User: The target is the molybdopterin synthase sulfur carrier subunit from unclassified Alphaproteobacteria.

Its sequence is: MVKILYFSWVRDKINKEQEDIFLPKNILTVKDLCQWLVKNNSSYATIFKNTKLIKVAINQEYASFNDLIKDTDEIAFFPPVTGG

The starting 94-residue minibinder is: VEELRRESERLLRRVRRALGRLTAREMRRIVERFIRRVFGGRRLSPRLESALRIIRTGFVIIALAKNDIDVEEMMREQRSSLEELVRIVEEEDQ

Modelled complex:
Amino acid sequence: MVKILYFSWVRDKINKEQEDIFLPKNILTVKDLCQWLVKNNSSYATIFKNTKLIKVAINQEYASFNDLIKDTDEIAFFPPVTGG
Amino acid sequence: VEELRRESERLLRRVRRALGRLTAREMRRIVERFIRRVFGGRRLSPRLESALRIIRTGFVIIALAKNDIDVEEMMREQRSSLEELVRIVEEEDQ
Repeated sequence: MVKILYFSWVRDKINKEQEDIFLPKNILTVKDLCQWLVKNNSSYATIFKNTKLIKVAINQEYASFNDLIKDTDEIAFFPPVTGG
Repeated sequence: VEELRRESERLLRRVRRALGRLTAREMRRIVERFIRRVFGGRRLSPRLESALRIIRTGFVIIALAKNDIDVEEMMREQRSSLEELVRIVEEEDQ
């Protein structure tokens, strides 16, 4: 299962700090995962509709939304610095 | 519990003192040492494992993304996560 971690205001908007997700086989990238999450629960739309507002790490390494994911990965979403 | 509180404050001070100078690899090692010191040899409940995952990854993010995140906000987040860890341990020890 993929482990998803949410930090700062991302956690607050989703009202979760982490969750375990069984990754469907047709989900290949971080972006695919985000789109799938939005389809399954509209509360995710507030943060994942515009991914330019959030950053991602895979397995404690900085990553891109176009990066491939596996069902053993740990994925963390966190906000960028504002004002910049 | 008292060891956890003491080690948590030590961790926060160490990270704050070296903030901006730690690589992600160095941060990971610091956090893993903290976890091993406090929880080494101890069976971890799923709840403790989940809480430690948040703490581990949160500190590493601070090192990874220091120029791209609000570091002070993330440090406050990590303090809150350590306080939650204390609460979980207190509940499980009772």

Where do they meet?

Model: All structures and outcomes here are model predictions, not experimental results. The site covers target strand residues including Leu5, Phe7, Gln18, Glu74 and Phe78, with loops carrying Gln60, Tyr62 and Val81. The binder meets it mainly through helix 3, the following loop and helix 4.

User: Do the binder mutations Arg53→Pro, Val60→Ile, Ile61→Thr and Glu77→Ala make the association less stable?

Model: Yes, predicted stability falls, so the start remains the running best. Pro53 gives up arginine's salt bridge to target Glu74 and hydrogen bond to target Gln18, and may strain helix 3. Thr61 loses target Phe7, and Ala77 loses the salt bridge to target Arg11. Any of these could contribute.

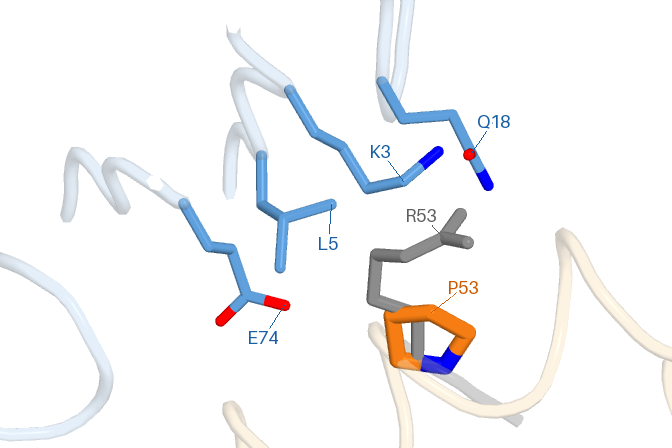
Arg53→Pro, with the old side chain gray, the new one orange, and target Lys3, Leu5, Gln18 and Glu74 blue. These views use one predicted model apiece and draw its polar contacts as dashes; the text counts only contacts that most of the models share.

User: If we make Ala65→His and Ile69→Val, do we lose affinity?

Model: Yes, predicted affinity falls. In the binder loop, His65 hydrogen-bonds to target Tyr62, while binder Asp68 stops doing so. The shorter Val69 no longer reaches target Phe78. His65 does, but apparently without making up the losses.

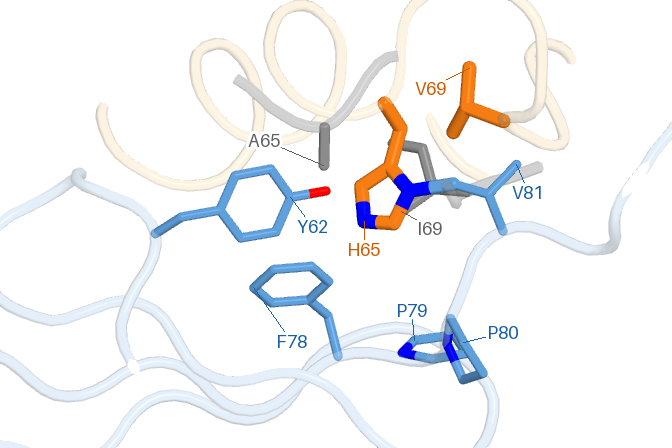
Ala65→His and Ile69→Val with target Tyr62, Phe78 and Val81.

User: Would you keep or drop the variant with Arg56→Tyr, Asp68→Asn and Glu73→Ala?

Model: Drop it; predicted binding suffers greatly. No reliable pose emerges, so the new contacts are unknown. Previously, Arg56 lay against target Gln60, Asp68 hydrogen-bonded to target Tyr62 and Val81, and Glu73 to target Ser8.

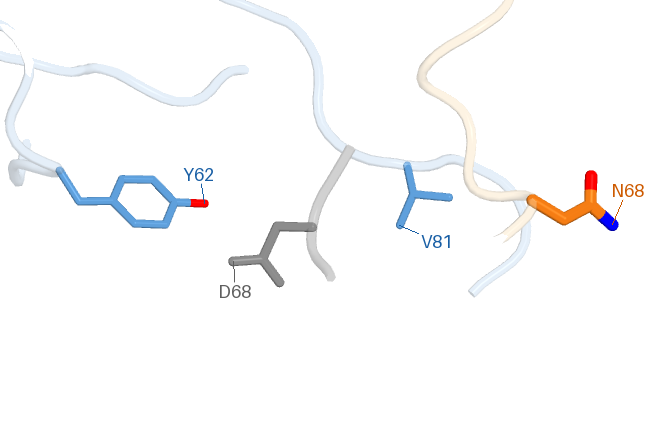
Asp68→Asn, overlaid on the earlier pose, with target Tyr62 and Val81.

User: Sort the trial with Ile54→Met, Val60→Thr, Ile62→Leu and Met74→Pro: stronger binder, weaker binder or no change.

Model: Weaker binder, by prediction. Met54 adds contact with target Phe7 and Thr60 hydrogen-bonds to target Gln60, but binder Arg28 and Thr57 each lose a hydrogen bond. Pro74 abandons target Phe7 and may distort helix 4, since proline cannot donate a backbone hydrogen bond.

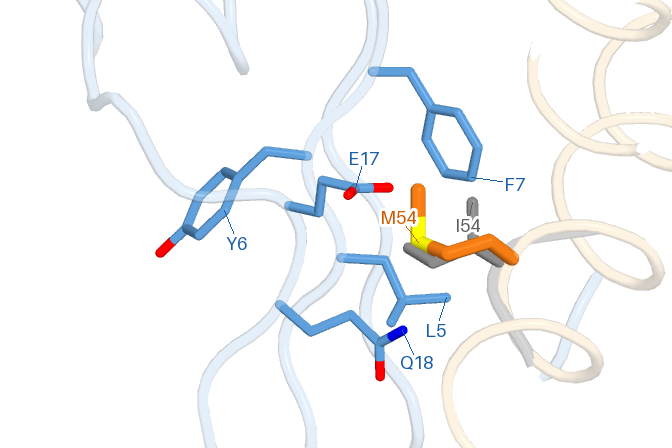
Ile54→Met with target Leu5, Phe7, Glu17 and Gln18.

User: Tell me whether Asp70→Thr with Met74→Phe improves affinity.

Model: No, predicted affinity is about steady, and neither is carried forward. Thr70 only grazes the target. Phe74 keeps methionine's contact with target Phe7 and adds target Ser8, Phe78 and Pro79, so broader contact need not bring a gain.

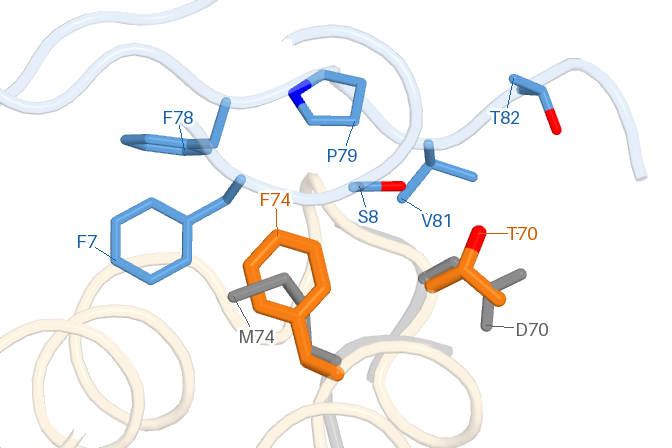
Met74→Phe and Asp70→Thr with target Phe7, Ser8, Phe78, Pro79 and Val81.

User: Do Ile61→Glu, Leu64→Phe and Glu77→Asp destabilize the association?

Model: Yes, it is predicted to be far less stable. The binder cannot be placed with confidence. Ile61 normally rests on target Phe7 and Phe78, where burying a charge is plausibly costly, though the trial does not isolate that mutation.

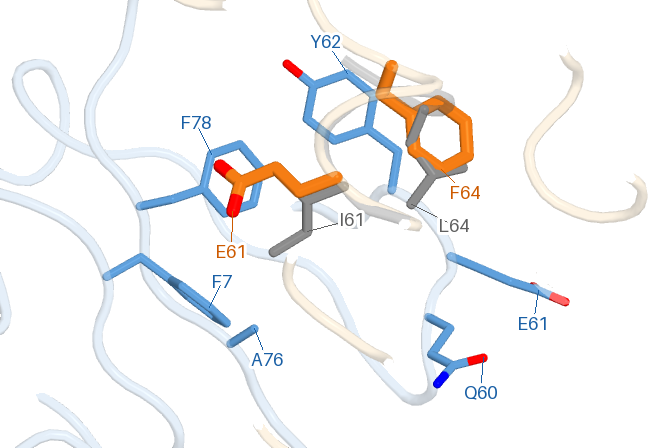
Ile61→Glu and Leu64→Phe, overlaid on the earlier pose, with target Phe7, Gln60, Glu61 and Phe78.

User: With Arg53→Ile and Met74→Glu, do we lose affinity?

Model: Yes, predicted affinity falls sharply, and the pose is uncertain. Isoleucine cannot reproduce arginine's polar bonds to target Gln18 and Glu74, and glutamate probably suits target Phe7 less well than nonpolar methionine does.

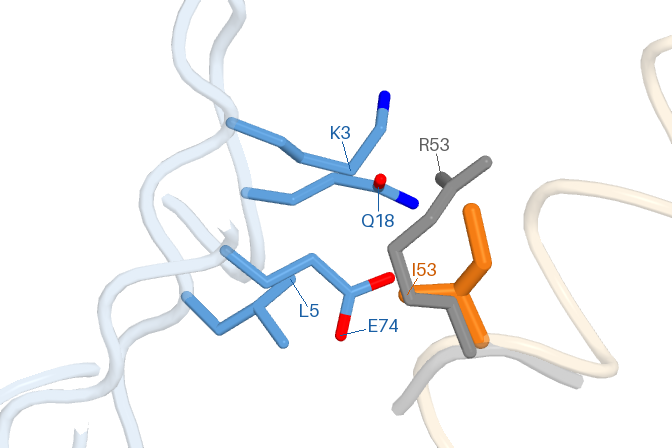
Arg53→Ile with target Lys3, Leu5, Gln18 and Glu74.

User: Keep or drop Arg53→Leu, Arg56→Phe, Thr57→Arg and Glu77→Asn?

Model: Drop them; modelled binding is far worse, with no dependable pose. Compact Thr57 fits against target Leu5 and Phe7 while hydrogen-bonding to target Glu74, and arginine may be too long there. The charges that paired with target Glu74 and Arg11 also disappear.

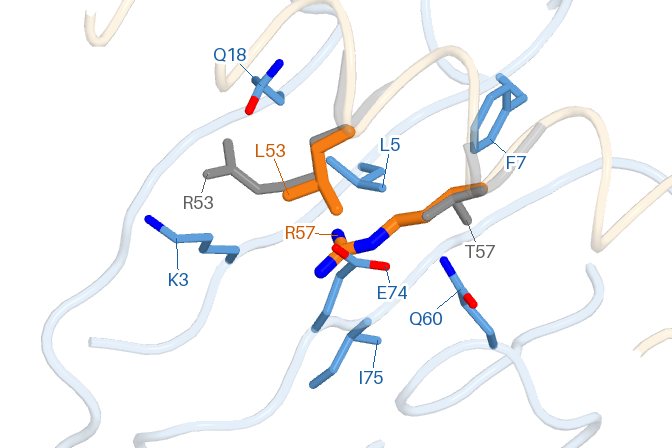
Thr57→Arg and Arg53→Leu, overlaid on the earlier pose, with target Leu5, Phe7, Gln18 and Glu74.

User: Which bin takes Glu9→Arg, Arg36→Glu, Ser50→Ala and Leu64→Ile: stronger, weaker or no change?

Model: Stronger, as predicted, and this becomes the running best. In helix 3, position 64 shifts from target Gln60 and Glu61 to target Glu61 and Tyr62, whose ring may suit a nonpolar side chain. Ala50 keeps the hydrogen bond to target Gln18, which uses the binder's backbone. Positions 9 and 36 make no lasting target contact, and no single mutation can take the credit.

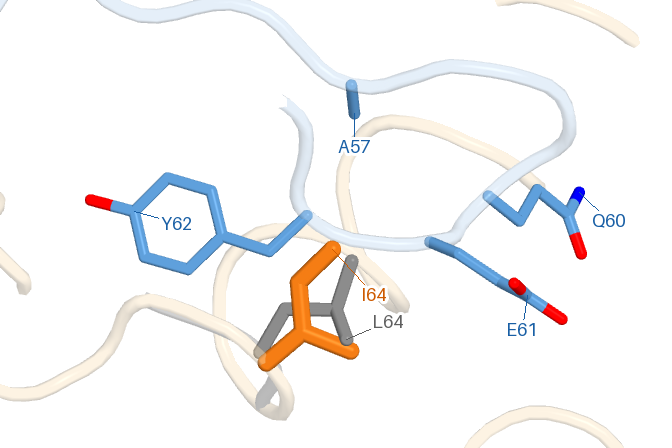
Leu64→Ile with target Ala57, Gln60, Glu61 and Tyr62.

User: Tell me whether adding Ala51→Gln, Ile64→Asn, Asp68→Phe and Ile69→Met improves affinity.

Model: No, predicted affinity drops steeply. Phe68 loses aspartate's hydrogen bonds to target Tyr62 and Val81, Met69 leaves target Phe78, and Asn64 loses target Glu61. Together these suggest that the binder loop comes loose.

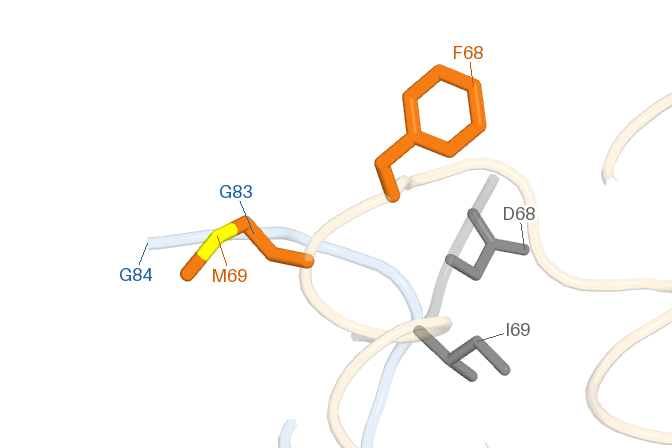
Ile69→Met and Asp68→Phe, with the old binder overlaid on the new pose, beside target Gly83 and Gly84.

User: Do Glu2→Ser, Ser80→Arg and Glu84→Asn make the association less stable?

Model: No, predicted stability rises, and all three join the running best. The contacts do not explain it: positions 2 and 84 have no steady target partner, and Arg80 in helix 4 approaches target Arg11, a like charge.

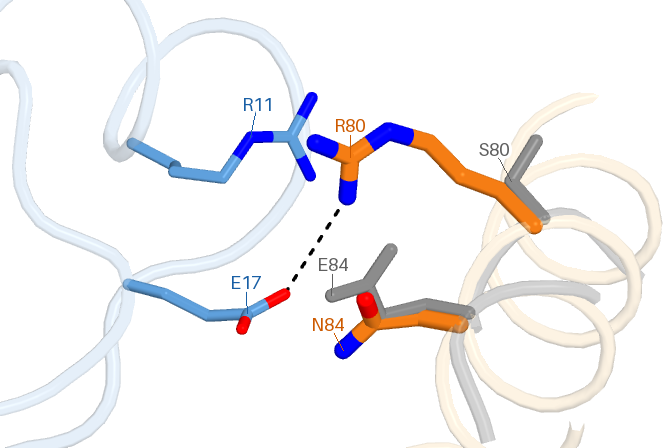
Ser80→Arg and Glu84→Asn with target Arg11 and Glu17.

User: If we make Val38→Ala and Val86→Ala, do we lose affinity?

Model: No, we gain predicted affinity, and both are carried forward. These positions in helices 2 and 4 make no steady target contact before or after. Alanine favors helices more than valine does, so the benefit might come through the binder's fold.

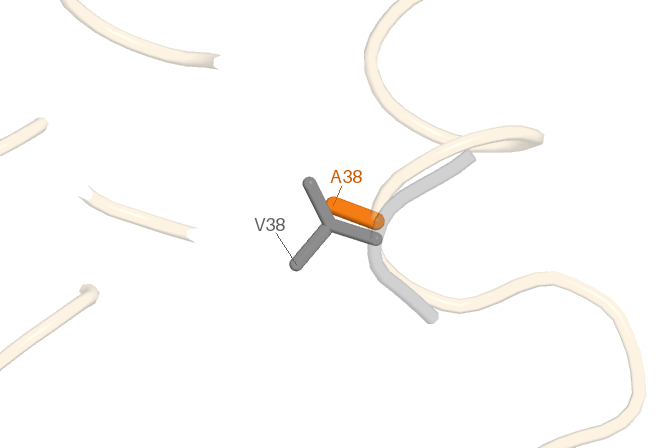
Val38→Ala, with no target residue near enough to draw.

User: Would you keep or drop Arg56→Glu, Asp68→Ala, Asp70→Leu and Arg80→Lys?

Model: Drop them; expected binding suffers badly. Ala68 lets go of target Tyr62 and Val81, and binder Ala65 loses target Tyr62 and Phe78. Leu70 gains target Pro79, but the rearranged loop contacts seem a poor substitute.

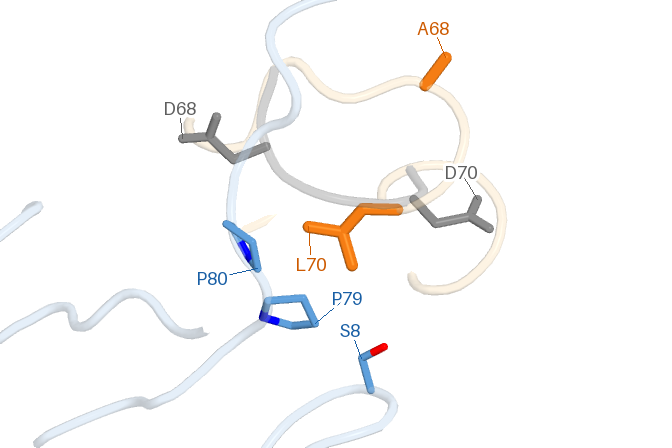
Asp68→Ala and Asp70→Leu, with the old binder overlaid on the new pose, beside target Ser8, Pro79 and Pro80.

User: Sort Ala50→Met, Ile64→Lys, Asp68→Gln and Arg80→Leu: stronger, weaker or no change.

Model: Much weaker, by prediction. Salt bridges form from Lys64 to target Glu61 and from binder Arg53 to target Glu74. However, positions 64 and 68 both lose target Tyr62, although Gln68 keeps the backbone bond to target Val81. Binder Arg53 and Ile54 also lose their links to target Gln18. The new charge pairs apparently cannot compensate.

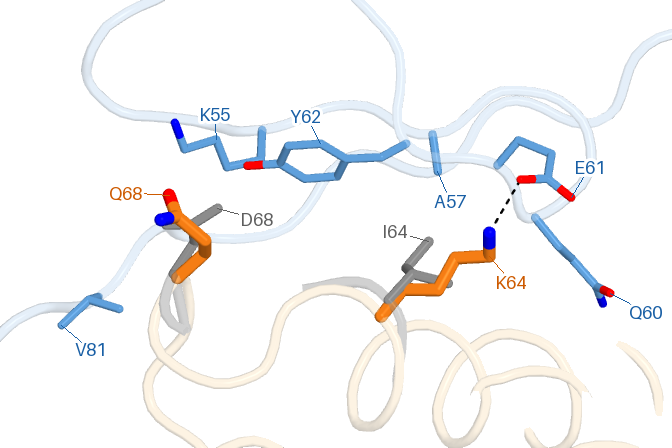
Asp68→Gln and Ile64→Lys with target Glu61, Tyr62 and Val81.

User: Tell me whether Arg28→Met, Thr57→Gln, Ile61→Leu and Ala65→Trp improve affinity.

Model: No, computed affinity drops greatly, and no trustworthy pose emerges. In the running best, Thr57, Ile61 and Ala65 together cover target Leu5, Phe7, Tyr62 and Phe78. Larger or differently branched side chains may spoil that fit.

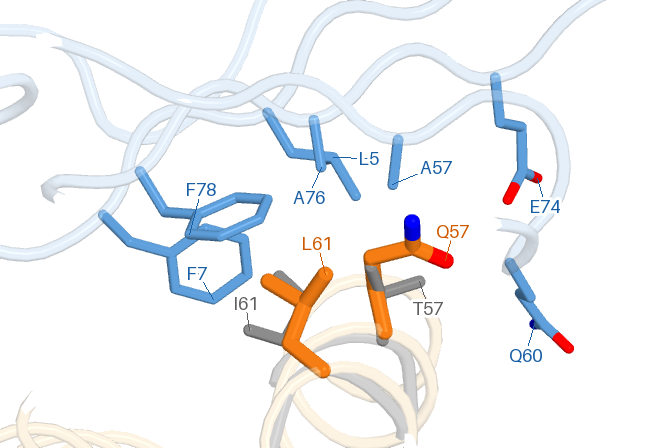
Thr57→Gln and Ile61→Leu with target Leu5, Phe7, Glu74 and Phe78.

User: Do Lys66→Gly and Gln78→Met make the association less stable?

Model: No, predicted stability is about the same, so the running best stands. Met78 in helix 4 settles against target Phe7, which glutamine only brushed, while binder Glu73 loses its hydrogen bond to target Ser8. These changes may offset each other. Position 66 has no steady target contact either way.

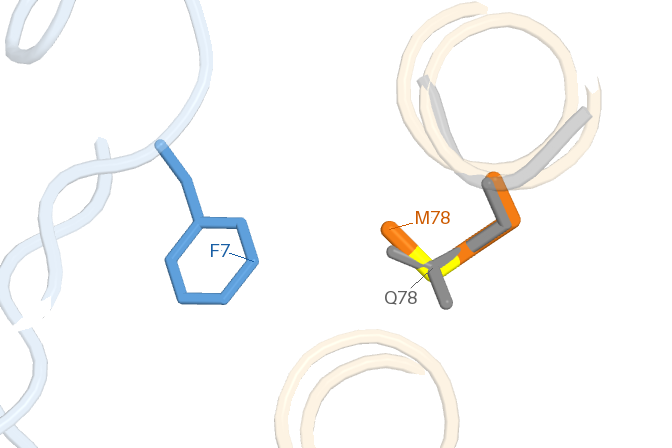
Gln78→Met with target Phe7.

User: If we make Ala18→Gly and Leu19→Val, do we lose affinity?

Model: No, predicted affinity is roughly kept, though neither is adopted. Both sit where helix 1 runs into a loop, without lasting target contact before or after.

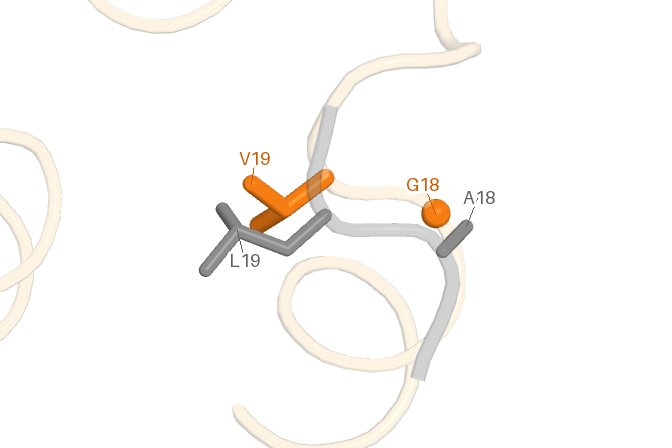
Ala18→Gly and Leu19→Val, with no target residue near enough to draw.

User: Keep or drop Arg14→Glu, Phe39→Leu and Val60→Ala?

Model: Either way; predicted binding hardly shifts, and the running best stays. Positions 14 and 39 lack steady target contacts, and the smaller Ala60 still reaches target Gln60. Binder Thr57 loses its hydrogen bonds to target Gln60 and Glu74, perhaps balanced by a salt bridge from binder Arg53 to that glutamate.

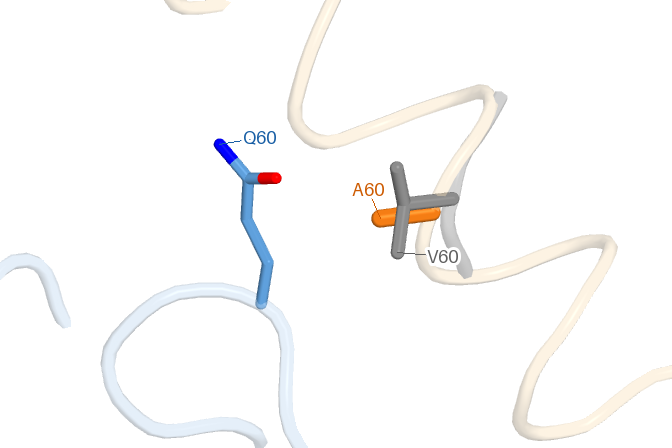
Val60→Ala with target Gln60.

User: Which design is best overall, and what does this target want?

Model: The best carries Glu2→Ser, Glu9→Arg, Arg36→Glu, Val38→Ala, Ser50→Ala, Leu64→Ile, Ser80→Arg, Glu84→Asn and Val86→Ala. It is predicted to bind far better than the start, with a confidently modelled interface.

Its sequence is: VSELRRESRRLLRRVRRALGRLTAREMRRIVERFIERAFGGRRLSPRLEAALRIIRTGFVIIAIAKNDIDVEEMMREQRRSLENLARIVEEEDQ

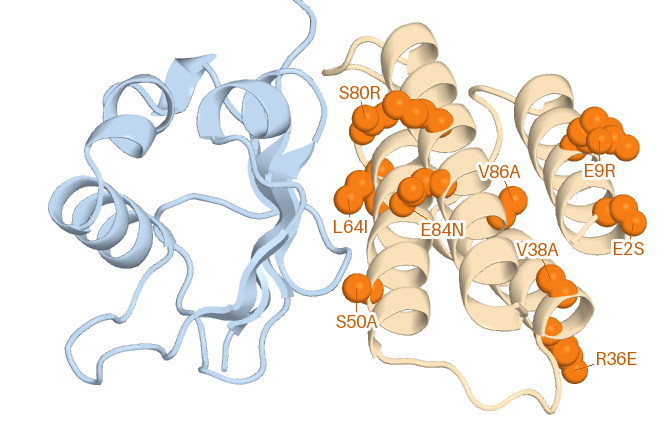
The final complex, with the target pale blue, the binder pale orange and side chains that differ from the start as orange spheres.

The predictions favor preserving the binder's nonpolar face: Ile54 on target Leu5, Ile61 on target Phe7 and Phe78, Ile64 and small Ala65 on target Tyr62, Ile69 on target Phe78, and methionine or phenylalanine at 74 on target Phe7.

Around that face, they favor Arg53 near target Gln18 and Glu74, compact Thr57 over the strands, Glu77 paired with target Arg11, and Asp68 bonded to target Tyr62 and Val81. Every variant replacing Asp68 fares far worse, though always alongside other mutations.

They argue against prolines in the interface helices, acidic residues against target Phe7, bulk at binder positions 57 and 65, and trading contact with target Tyr62 for a salt bridge. The predicted gains come from grouped mutations that lie mostly outside the interface and leave its core largely intact.